Side-chain recognition between a minibinder and a phage head-tail adaptor

The target is a phage head-tail adaptor from Staphylococcaceae, or possibly one domain of it.

Target sequence: MAYHFNSRIEIIKEVEGDDDFLPGGGGTVDKTIAKPWADVRTIKGSEYADLGTTVNEYPIRFIIRYREGIENAHFVKYGKRKYNIKSVTNDNGRNQTLTIFAISKFM

Starting binder sequence: SDEEDIDWENPEVRQAYENLKREVREKRRENPDLSLEEIFEIIWEEERKYSDEPDDVMAAYKKILRRVARDLA

A model of the two together, with the target as the first chain:
Amino acid sequence: MAYHFNSRIEIIKEVEGDDDFLPGGGGTVDKTIAKPWADVRTIKGSEYADLGTTVNEYPIRFIIRYREGIENAHFVKYGKRKYNIKSVTNDNGRNQTLTIFAISKFM
Amino acid sequence: SDEEDIDWENPEVRQAYENLKREVREKRRENPDLSLEEIFEIIWEEERKYSDEPDDVMAAYKKILRRVARDLA
Repeated sequence: MAYHFNSRIEIIKEVEGDDDFLPGGGGTVDKTIAKPWADVRTIKGSEYADLGTTVNEYPIRFIIRYREGIENAHFVKYGKRKYNIKSVTNDNGRNQTLTIFAISKFM
Repeated sequence: SDEEDIDWENPEVRQAYENLKREVREKRRENPDLSLEEIFEIIWEEERKYSDEPDDVMAAYKKILRRVARDLA
């Protein structure tokens, strides 16, 4: 199946914020790791059995050109949602594409 | 392949155009005092720094971004 890398995504990691003095607490801030172009594939409920997701989760796949440095601790921002990365797969081990499986909670 | 030829009727090109237009509009909201040329340069530097796409893809996206900036001027 051909890929269409035509949707912008942003891959970030959370780091501790320097602004502990702000009202509402410091918490974490997002540091940009990469902003690749991706083929975005939403996952229908009928496909969920192999992924182990629950009804409160919104699973998604992002397919990007191969790169190093993306880890399960990182997140993807796309479509005004922030997705927790659950796996990063080097497709067929060929260093051509990565498939990022990620999940966002409903809200 | 001819990197100067953008097929503006290609749906993938159109989708990239819409994505880049959204980015330009966001940067304009964040930076209301900047010109569209300045916005273009900020977005392009982020593209060079963070996207890590092949050179021919980068050249095509630069042409698409330039068209977006012209259309929004």

All structures and outcomes described here come from computation rather than measurement.

Consider the binder mutation Y61F. It is predicted to hurt binding severely. In the parent sequence, meaning the best design so far, Y61 of helix 3 lies against target W37 and hydrogen bonds to the backbone of target F5. Phenylalanine keeps the ring but lacks the hydroxyl, and the model finds no reliable placement for this design. The hydroxyl probably helps fix the ring in position.

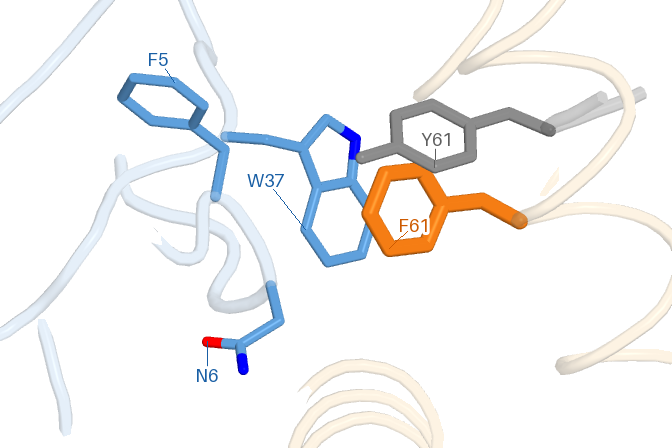
Binder mutation Y61F with target F5, N6 and W37, showing the old side chain in gray, the new one in orange and target residues in blue. In every panel, a dashed line is a polar contact in that particular model; the text goes by what most predictions agree on, which may be fewer bonds.

With D52G, binding is expected to stay about level with the parent sequence. The binder's loop residue D52 rests against target R67, which glycine only grazes. Binder V57 gains contact with target R65, while binder N19 and Y61 lose their hydrogen bonds to the backbone of target R8 and F5. The aspartate appears dispensable, and the Y61 bond alone may not explain the cost of Y61F. The parent is retained.

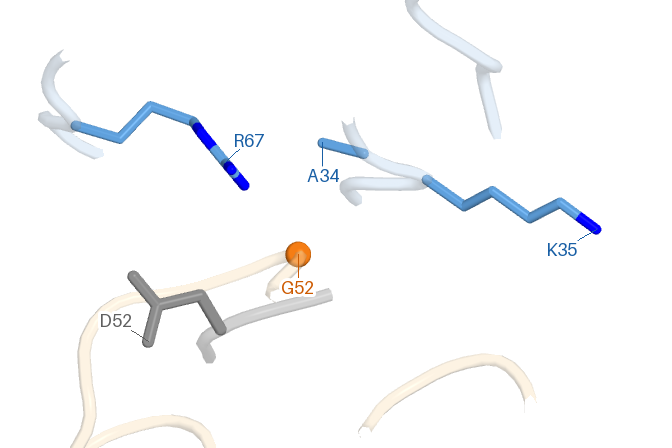
Binder mutation D52G with target A34, K35 and R67.

The E46G design is predicted to bind less strongly than the parent sequence. E46, in the binder's second helix, forms a salt bridge with target K35. Glycine removes the charge and tends to destabilize helices, and either effect could explain why no dependable complex emerges.

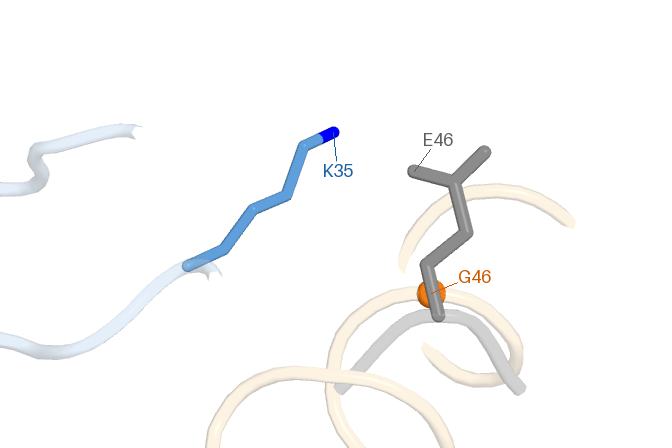
Binder mutation E46G with target K35.

Set against the parent sequence, E47Q is a weaker binder in the predictions. The neighboring helix 2 residue E47 forms a salt bridge with target R8 and a hydrogen bond with target W37. Glutamine is similar in size and can still hydrogen bond, yet the binding arrangement becomes uncertain. This suggests that the negative charge matters.

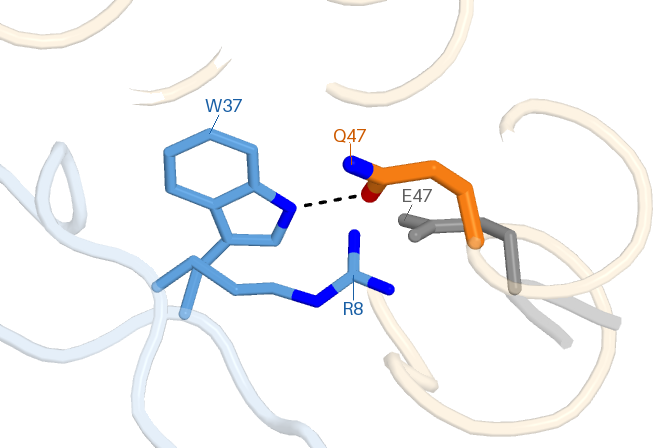
Binder mutation E47Q with target R8 and W37.

After E23V, the modelled binding is much looser. E23, in helix 1 of the binder, lies along target R8 and gives it a second salt bridge. Valine is short, uncharged and less suited to a helix, and the design cannot be placed with confidence. The arginine seems to favor having both acidic partners.

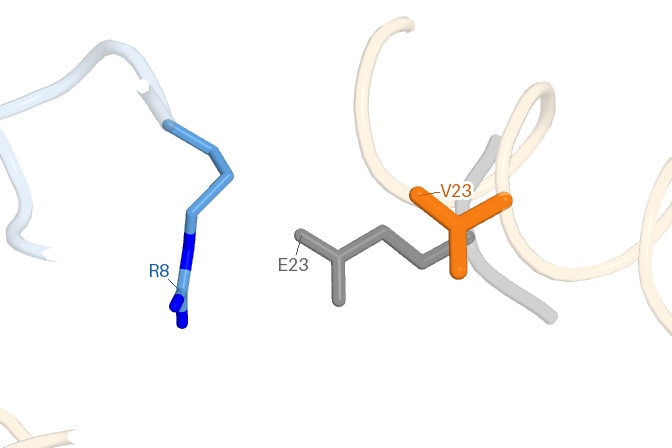
Binder mutation E23V with target R8.

Consider A16I. It is predicted to help binding. In helix 1, binder A16 contacts only target W37, whereas isoleucine reaches both W37 and N6. The larger hydrophobic side chain probably fills space that alanine leaves open. That appears to outweigh the loss of two hydrogen bonds, from binder N19 to the backbone of target R8 and from the backbone of binder S51 to target R67. This design becomes the parent sequence.

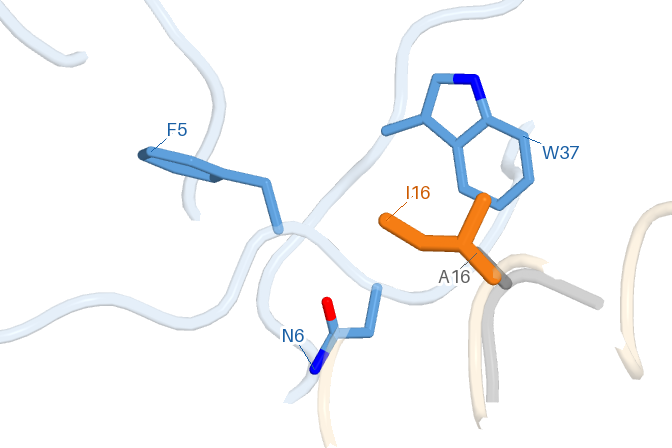
Binder mutation A16I with target F5, N6 and W37.

With E23D, binding is expected to decrease relative to the parent sequence. Aspartate preserves the salt bridge to target R8 but, being one carbon shorter, no longer packs along the arginine. Binder N19 recovers its bond to the R8 backbone without making up the difference. The loss is milder than with valine, suggesting that both charge and reach contribute at position 23.

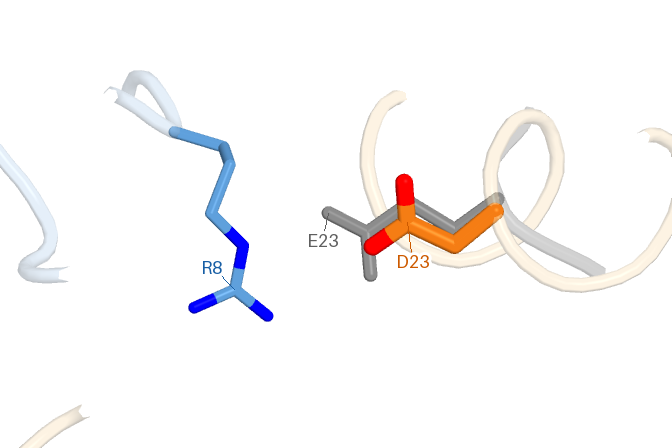
Binder mutation E23D with target R8.

In the predictions, I16V seems to bind about as strongly as the parent sequence. Valine contacts the same target residues as isoleucine, N6 and W37, and the backbone of binder S51 regains its bond to target R67. Both side chains branch at the beta carbon, so bulk near the helix backbone may be what counts. The parent keeps I16.

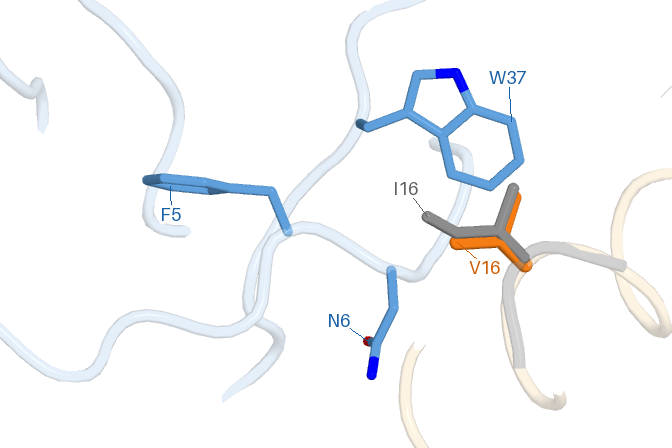
Binder mutation I16V with target F5, N6 and W37.

Set against the parent sequence, S51I is predicted to be a far weaker binder. S51 lies in the binder's loop after helix 2, only brushing target R8, K35, P36 and R67. With isoleucine there, no trustworthy complex is obtained. A residue with little direct contact may still occupy a space too tight for anything larger.

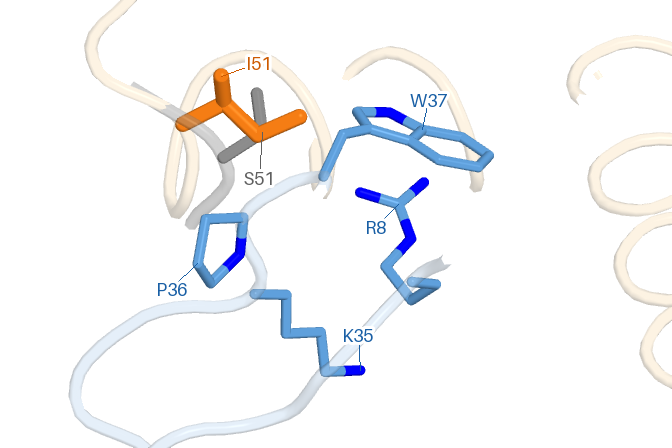
Binder mutation S51I with target R8, K35, P36 and W37.

After Y50L, the binder is predicted to hold the target more tightly. Binder Y50, at the end of helix 2, lies against target T32, A34 and K35 and makes a backbone-to-backbone hydrogen bond with K35. Leucine gives up T32, keeps the rest and adds a hydrogen bond from its own backbone to target R67. The smaller side chain may let the helix end settle more favorably. L50 joins I16 in the parent sequence.

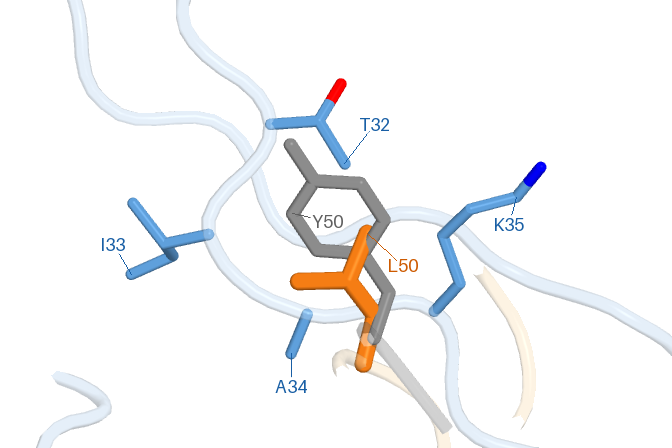
Binder mutation Y50L with target T32, I33, A34 and K35.

Consider S51H. It is predicted to hurt binding greatly. The binder's serine still only skims target R8, K35, P36 and R67, and replacing it with histidine leaves the position of the binder unresolved. Since a polar ring fares as poorly as isoleucine, size is a likelier cause than hydrophobicity.

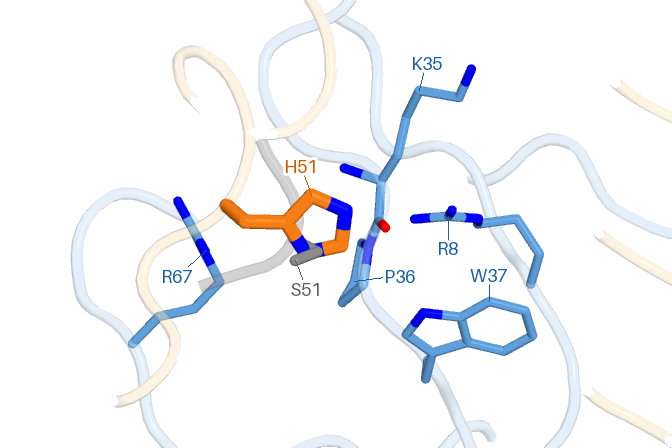
Binder mutation S51H with target R8, K35, P36, W37 and R67.

With I16L, binding is expected to fall far below that of the parent sequence. Leucine keeps the contact with target W37 but loses target N6. It has the same atoms as isoleucine and branches one carbon farther out. Because alanine also lacks the N6 contact, that loss may be only part of the explanation, and leucine may additionally place its bulk where there is little room.

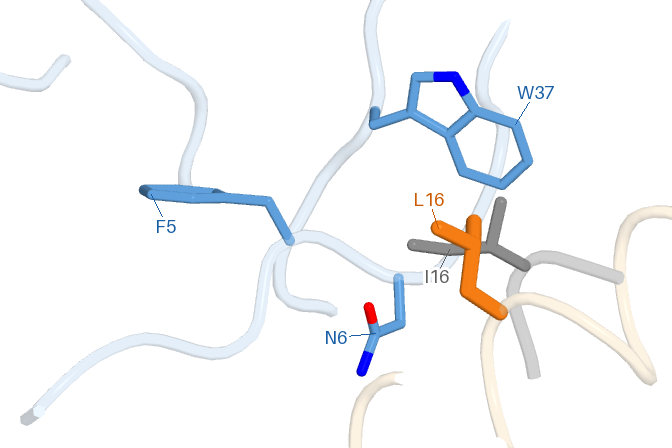
Binder mutation I16L with target F5, N6 and W37.

The E53K design appears, by computation, to bind much less strongly than the parent sequence. The binder's loop residue E53 forms a salt bridge with target R65, hydrogen bonds to the backbone of target W37 and packs against both residues. Lysine keeps only the W37 packing and brings a positive charge near the arginine, where repulsion is likely. Hydrogen bonds gained from binder Q15 to target S7 and from binder N19 to the target R8 backbone do not compensate.

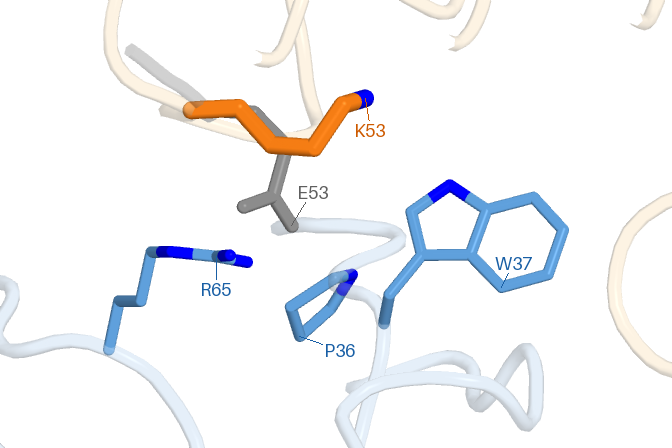
Binder mutation E53K with target P36, W37 and R65.

Set against the parent sequence, E47A is a far weaker binder in the model. Alanine can supply neither the salt bridge to target R8 nor the hydrogen bond to target W37, and no convincing complex results. Glutamine costs less, although on an earlier parent, which suggests that length and hydrogen bonding count here alongside charge.

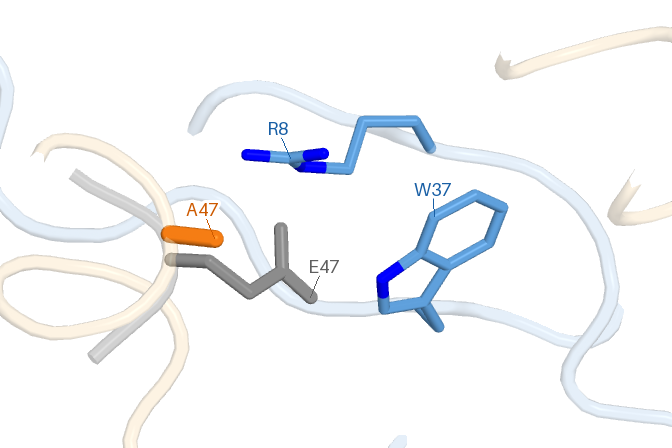
Binder mutation E47A with target R8 and W37.

After I16Y, binding is predicted to be much looser. Binder I16 fits against target N6 and W37, whereas the tyrosine design has no well-defined docking arrangement. The ring is probably too large for a site that accommodates valine and isoleucine but disfavors even leucine.

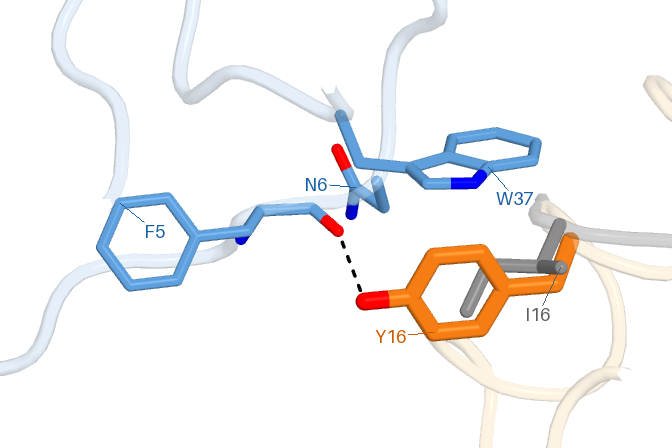
Binder mutation I16Y with target F5, N6 and W37.

Consider N19K. It is predicted to hurt binding. Binder N19, in helix 1, hydrogen bonds to the backbone of target N6 and lies against target W37. Lysine keeps both contacts and adds a bond to target S7, while binder V57 gains contact with target R65. However, binder E12 and E23 stop packing against target H4 and R8, respectively, and binder Y61 loses its bond to the target F5 backbone. The long, positive side chain seems to gain locally while unsettling the wider interface.

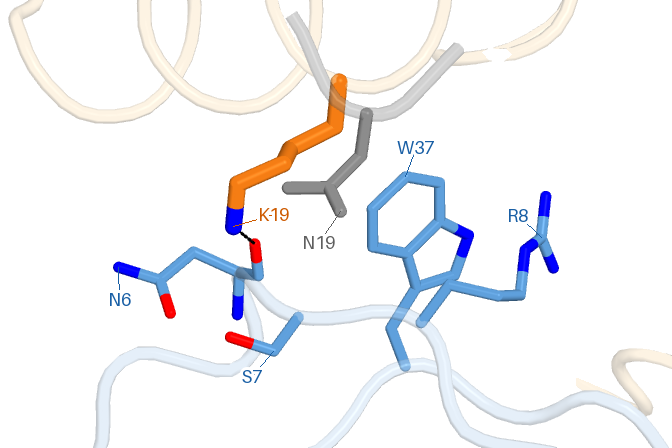
Binder mutation N19K with target N6, S7, R8 and W37.

With S51V, binding is expected to drop sharply relative to the parent sequence. Like serine, valine makes only glancing contacts, here with target R8, K35, W37 and R67. The damage shows farther along the binder's loop: E53 loses its packing and hydrogen bond with target W37, and P54 loses contact with target R65, although binder Y61 gains a bond to R65. Added bulk probably displaces the loop, which would also account for the isoleucine and histidine results.

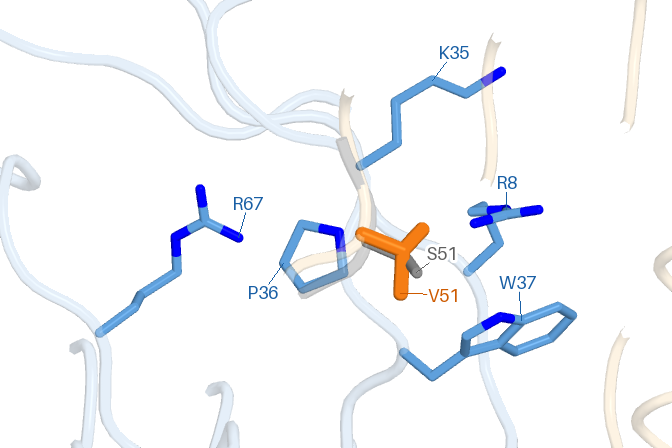
Binder mutation S51V with target R8, K35, P36, W37 and R67.

The E12D design is predicted to bind more strongly than the parent sequence. In helix 1, binder E12 packs against and hydrogen bonds to target H4. Aspartate does both with H4 and also with target N6. In addition, binder N19 regains its bond to the target R8 backbone, and binder V57 contacts target R65. The shorter side chain seems to hold its carboxylate where two target residues can share it. This mutation is carried forward.

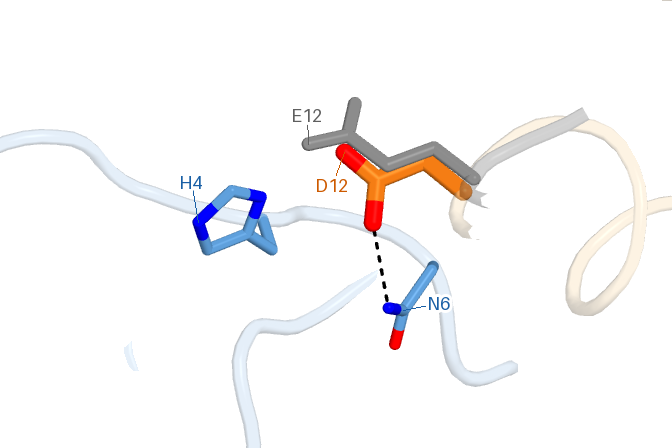
Binder mutation E12D with target H4 and N6.

The best design overall combines E12D, A16I and Y50L. It is predicted to bind far better than the starting design, and its interface is modelled with confidence.

Final binder sequence: SDEEDIDWENPDVRQIYENLKREVREKRRENPDLSLEEIFEIIWEEERKLSDEPDDVMAAYKKILRRVARDLA

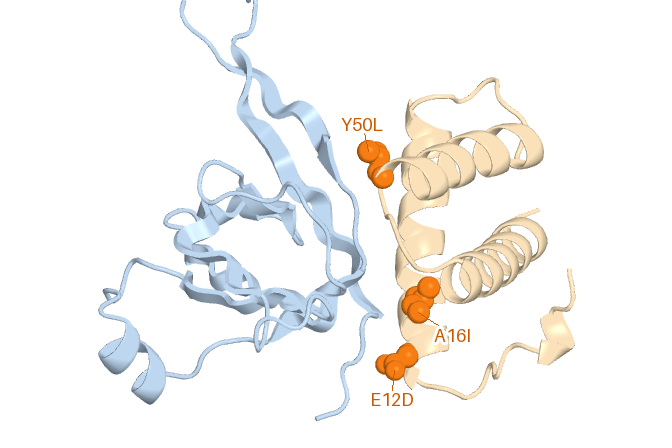
The whole final complex, with the target in pale blue, the binder in pale orange and the side chains that differ from the start as orange spheres.

The predictions favor a binder that surrounds target W37, here with I16, N19, L20, E47, E53 and Y61. Position 16 is best filled by a beta-branched hydrophobic residue, isoleucine or valine, that also reaches target N6. Alanine does less well, and leucine and tyrosine do poorly. Tyrosine is preferred to phenylalanine at 61, and asparagine to lysine at 19.

The target's basic residues favor acidic partners: binder E23 and E47 for R8, E46 for K35, and E53 for R65. In the final design E23 also pairs with K35. Length should suit the site, with glutamate preferred at binder position 23 and aspartate at 12, beside target H4 and N6. At binder position 50, leucine is favored over tyrosine against target A34 and K35. Binder position 51 should stay small, as serine, while 52 tolerates glycine. The predictions argue against removing or reversing the salt-bridging charges, placing bulk far from the backbone at 16, and enlarging the side chain at 51.